Q: The target is thioredoxin: MENLQAILQSATPVLIDCFATWCGPCKMVPPILKEVKDKFGESLRIIKIDIDRNQQLSAQWQISSVPTLLLFREGRLLWRQSGVVPAHQLIPLLQQQLS

The starting nanobody is: QWQLVESGGGLVQAGGSLRLSCTASGFTLRIVHMGWYRQTAGNEREWVALIDSDGRTNYADSVKGRFTISRDNAKNTVYLQMNSLKPEDTAVYYCTAIVDDPPRGYLRMYWGQGTPVTVSS

Structure prediction before any mutation:
Amino acid sequence: MENLQAILQSATPVLIDCFATWCGPCKMVPPILKEVKDKFGESLRIIKIDIDRNQQLSAQWQISSVPTLLLFREGRLLWRQSGVVPAHQLIPLLQQQLS
Amino acid sequence: QWQLVESGGGLVQAGGSLRLSCTASGFTLRIVHMGWYRQTAGNEREWVALIDSDGRTNYADSVKGRFTISRDNAKNTVYLQMNSLKPEDTAVYYCTAIVDDPPRGYLRMYWGQGTPVTVSS
């Protein structure tokens, strides 16, 4: 596994999908993220984090609901959103944060 | 006003058993899972077991075969039978209720106050 801290600090923005295996709505997120990756290509990195296997991160990020998306760039949290967001809404939001 | 009321913790010798219980009340949205997490001294909260409304169970690897979660839907109560306890099981055990919020498309996690379990060697 790559060093997550190094990834979060990089110049390439990182979109993090915080999920849990017991979370039904979380199953809707991967297809949305495929659309996001198709749009952004190499300019955006996408990582999934299972909150039950990453308890320290979940506590640090104060994850109280799933799914939750977090956007990091150069170690800074730029944006977060709980719940499922359709790709047609998510892509413009990400473009705005990364412009 | 929602509540999660836990009981059954205490001190037990290694190899012994305890049964935890947790009753949920006052939730206005549907509870889709109930279960248990635990936190050791320091700062880690770790998943232990969850049960859904259909009775399907999931366990952390560290407790499989030793712990059994069950649910009484009529009483909105879950139980954790903990057998073959080890000193490593010493923690504060937190009841959780996981609640469906369909308009928002997420599940929200609620926590009880915690019940301490100490397993002596």

A: All structures and binding changes here are computed predictions, not experimental observations.

Q: Numbering each chain sequentially, what do R108K and M109R do in the binder's CDR3?

A: The mutant ranks better and becomes the incumbent. Like methionine, R109 rests against target W22 and forms a backbone hydrogen bond with target S64, but it trades contact with I51 for a salt bridge to D52. K108 sits closer against S64, while binder H33 and W47 lose some packing. Pairing with the acidic D52 plausibly helps, though neither edit is isolated.

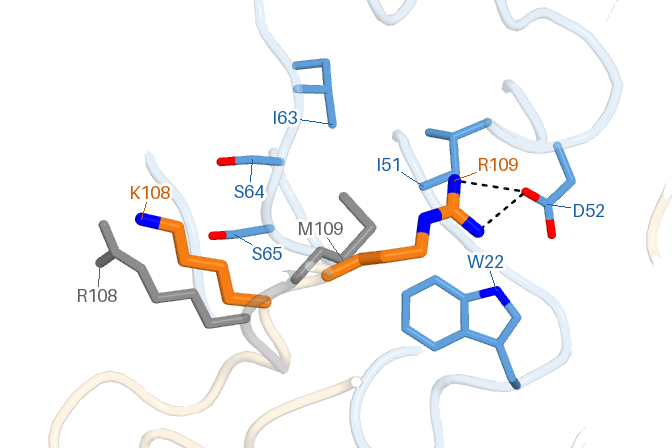
M109R and R108K beside target W22, D52 and S64, with old side chains gray, new ones orange and target residues blue. In every panel, a dashed line is a polar contact in that particular model; the text counts only contacts that most of the models share.

Q: What about G105L with R109V?

A: That ranks far worse. In the incumbent, G105 bonds backbone to backbone with target V84 and R109 pairs with target D52; the mutant has no reliable placement. Valine cannot form that salt bridge, but either edit could be responsible.

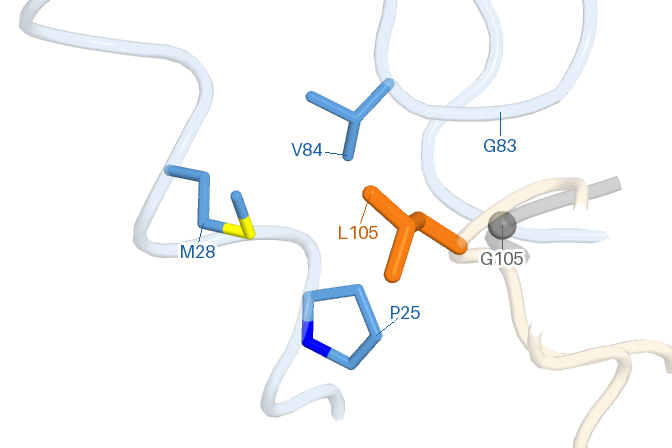
G105L near target P25, M28 and V84.

Q: And K108N alone?

A: It ranks worse. Lysine's packing against target S64 gives way to a hydrogen bond with target S65. The shorter, neutral asparagine apparently gives up more than that bond returns.

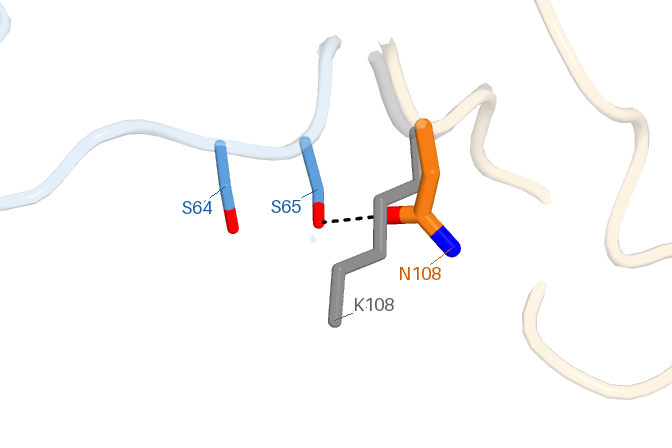
K108N beside target S64 and S65.

Q: How do Y106K and R109L fare?

A: They rank far worse, with no dependable bound arrangement. Y106 normally lies across target S65, S82 and G83. Lysine brings a charge to that uncharged patch, while leucine removes the charge facing target D52, and both may hurt.

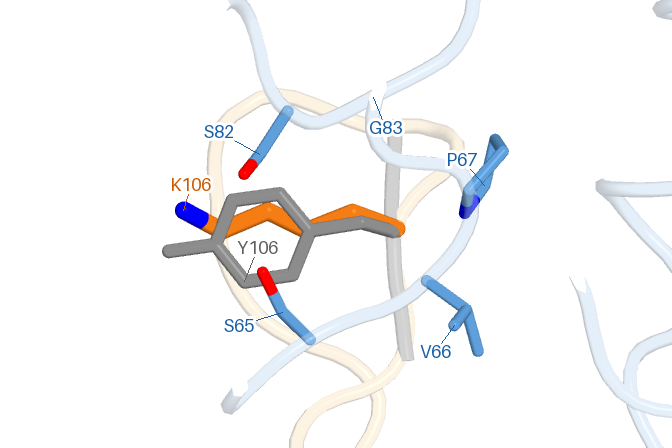
Y106K near target S65, S82 and G83.

Q: What does I98N do, earlier in CDR3?

A: The mutant ranks worse. Asparagine still meets target W22, as isoleucine does, but binder L50 loses its packing there. A polar amide is probably a poorer neighbour for the indole ring than a hydrocarbon.

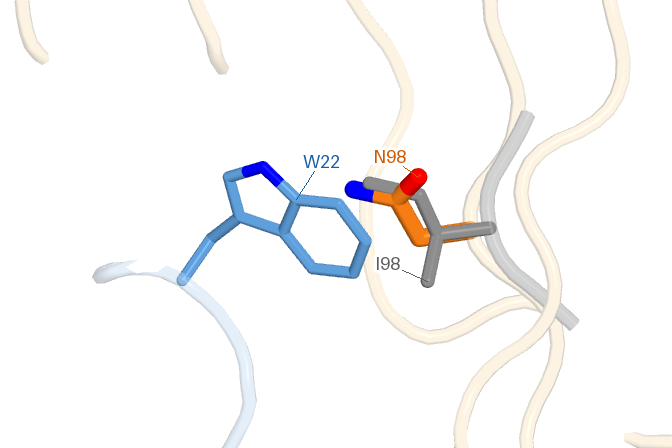
I98N beside target W22.

Q: Suppose G105A comes with L107K?

A: The ranking is far worse, and the binder's position becomes uncertain. L107 ordinarily nestles against target W22, C23 and P25, with its backbone bonded to V66. Burying a charge there is likely costly, although the alanine's share is unknown.

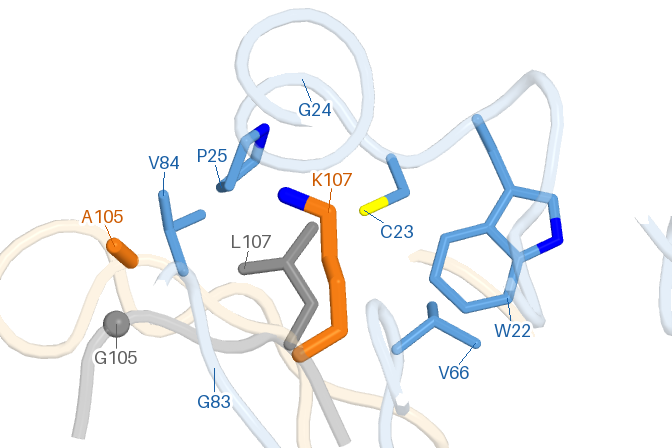
L107K and G105A near target W22, C23, P25 and V84.

Q: What about H33Y in CDR1, with R104W and Y106L in CDR3?

A: Together they rank worse. Y33 loses histidine's hydrogen bond to the backbone of target W22 and only grazes that residue. W104 reaches target M28, whereas arginine merely brushes S82 and G83. L106 keeps tyrosine's partners and adds target V66, and K108 gains target S65. The extra packing does not explain the decline; the lost bond might contribute.

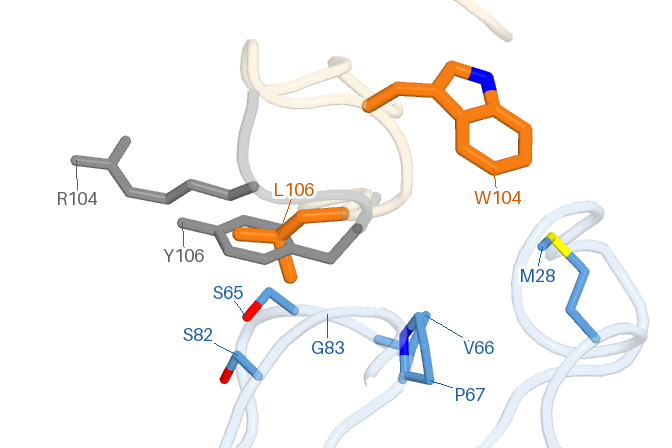
Y106L and R104W near target M28, S65, V66 and S82.

Q: And R109V by itself?

A: This single edit ranks far worse and leaves no trustworthy pose. Arginine engages target W22, D52 and S64 at once. Short, branched valine presumably lacks the reach that arginine and the original methionine share, as well as the charge.

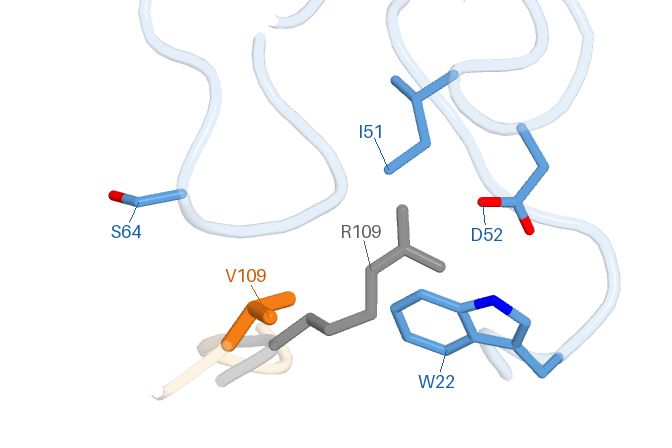
R109V near target W22, D52 and S64.

Q: How does G105L do with R109K?

A: It ranks far worse. No convincing complex emerges, so the fate of the bonds to target V84 and D52 is unclear. Lysine keeps the positive charge, hinting that arginine's length or flat guanidinium group matters, but the second edit clouds that inference.

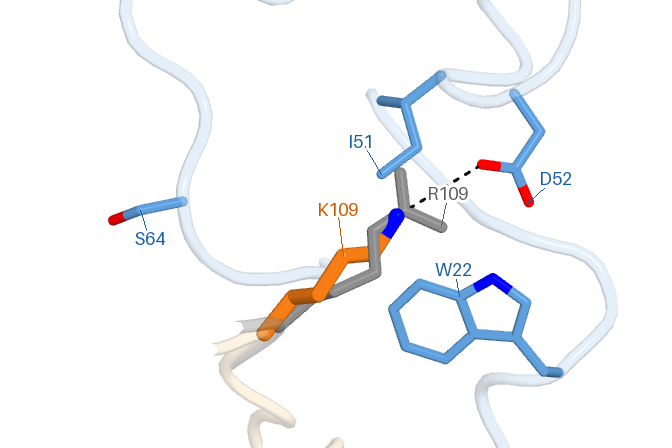
R109K near target W22, I51 and D52.

Q: What of G105L, K108R and R109P together?

A: The trio ranks far worse and cannot be placed with confidence. Proline has no charge for target D52 and no backbone NH, so it may also disturb the pairing with target S64. Its effect is not separated from the others.

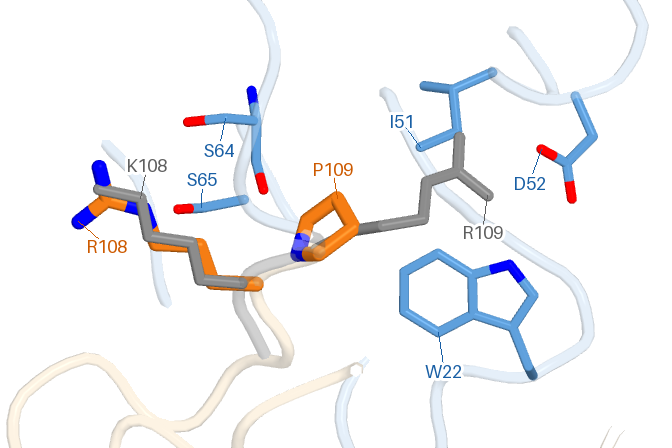
R109P and K108R laid onto the earlier design's pose, near target W22, D52 and S64.

Q: What happens with H33Y and K108Q?

A: This pair ranks worse. Q108 retains lysine's packing against target S64 and adds hydrogen bonds to its backbone and side chain, while Y33 gives up the bond to target W22. Losing that bond or lysine's charge may outweigh the gains.

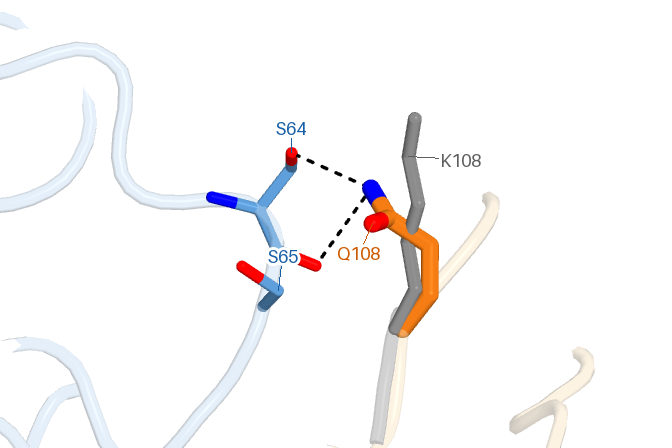
K108Q beside target S64 and S65.

Q: And H33Y, G105L and Y106L?

A: This mutant ranks better, and all three edits enter the incumbent. L105 preserves glycine's backbone bond to target V84 and adds packing against it. L106 covers the same target residues as tyrosine. Y33 leans on target W22 instead of bonding to it, and binder L50 loosens from that ring.

The earlier mutant with H33Y and Y106L carries R104W in place of G105L and ranks worse. That suggests the nonpolar contact at 105 helps, though W104 could instead be a liability.

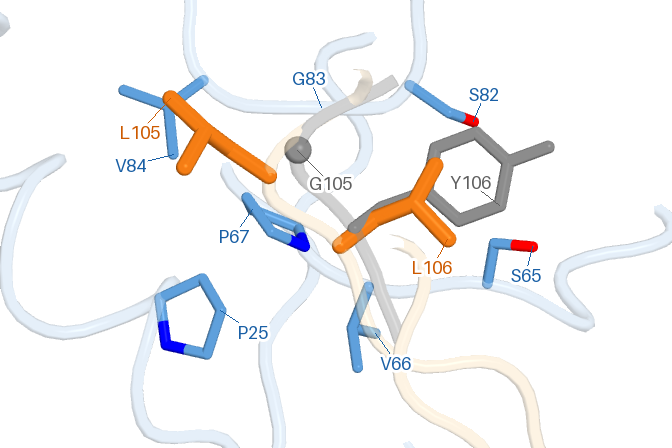
Y106L and G105L near target S65, S82, G83 and V84.

Q: Where do K108N and R109Y land?

A: They rank far worse than the new incumbent, without a credible docked position. Asparagine at 108 is already unfavorable alone, and tyrosine cannot replace arginine's salt bridge to target D52. Its ring may also fit poorly beside target W22.

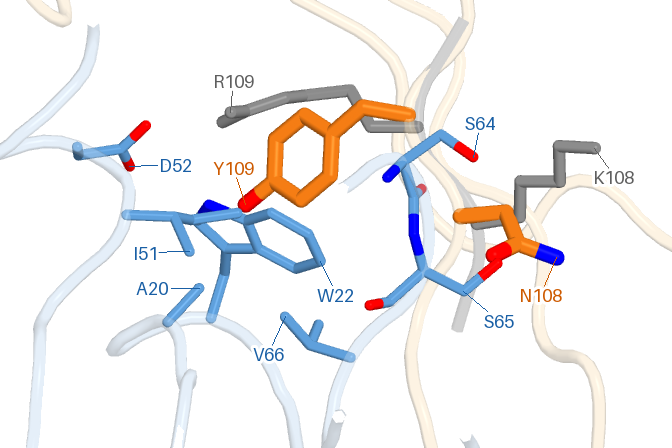
R109Y and K108N laid onto the earlier design's pose, near target W22, D52 and S64.

Q: What does L50H do in CDR2?

A: It ranks worse. Leucine only skims target W22 by now, and histidine makes no lasting contact. Elsewhere, binder R109 loses its salt bridge to target D52, and framework Y37 loses its hydrogen bond and packing there. L50 may therefore help organize its neighbours.

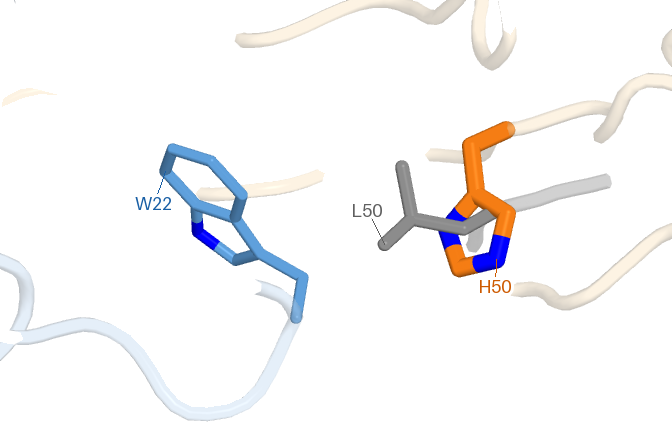
L50H near target W22.

Q: How about L105A, K108L and R109V?

A: The result ranks far worse, with no reliable pose. Alanine trims the side chain that meets target V84, and leucine replaces the lysine beside target S64. Since R109V alone causes a large drop, this says little about those two edits.

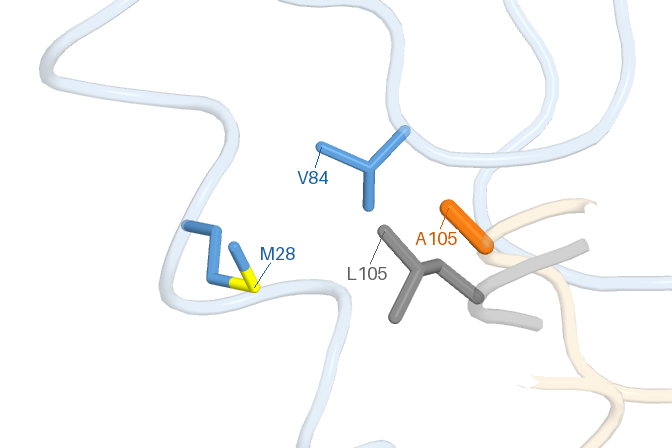
L105A near target M28 and V84.

Q: And L107M?

A: It ranks better and is carried forward. Methionine touches the same target residues as leucine, W22, C23 and P25, and keeps the backbone bond to V66. The contacts do not explain the gain, though a flexible, unbranched chain might fit more snugly.

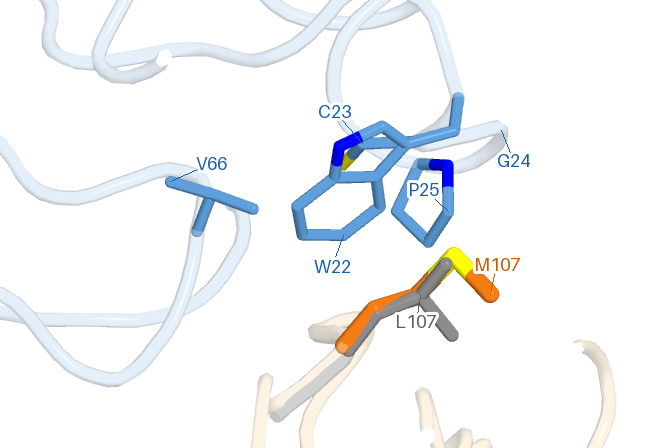
L107M beside target W22, C23, P25 and V66.

Q: What comes of I98N, K108V and R109N?

A: They rank far worse, leaving the binding geometry unresolved. The edits put a polar group where I98 meets target W22 and remove the long, charged side chains facing target S64 and D52. Only I98N is shown to hurt independently.

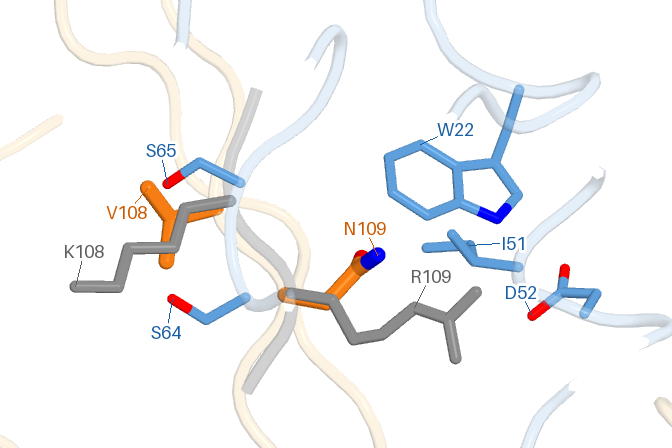
R109N and K108V laid onto the earlier design's pose, near target W22, D52 and S64.

Q: Which design ranks best overall?

A: The incumbent carrying H33Y, G105L, Y106L, L107M, R108K and M109R: QWQLVESGGGLVQAGGSLRLSCTASGFTLRIVYMGWYRQTAGNEREWVALIDSDGRTNYADSVKGRFTISRDNAKNTVYLQMNSLKPEDTAVYYCTAIVDDPPRLLMKRYWGQGTPVTVSS

It ranks far better than the start, with a confidently predicted interface. In that complex, binder L105 also reaches target M28, framework E44 hydrogen-bonds to the backbone of target Q55 and Q56, and the backbone of binder R45 bonds to Q55.

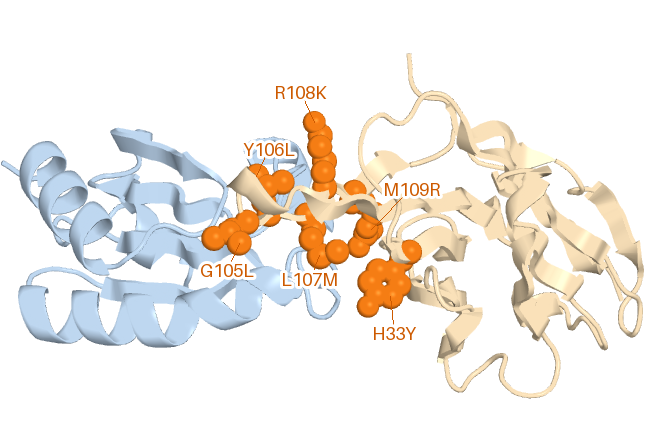
The final complex, with the target pale blue, the binder pale orange and side chains that differ from the start as orange spheres.

Q: So what does this target want from a binder?

A: The predictions favor a CDR3 whose backbone at 105, 107 and 109 pairs with target V84, V66 and S64. They favor nonpolar side chains alongside: leucines at 105 and 106, supported only in combination with Y33, and methionine at 107 and isoleucine at 98 against target W22. Lysine is preferred to asparagine at 108. Position 109 calls for arginine, which joins binder Y37 at target D52, apparently supported by binder L50.

They disfavor asparagine at 98, histidine at 50 and probably a charge at 106 or 107. Above all, they argue against replacing R109, since every mutant that does so ranks far worse.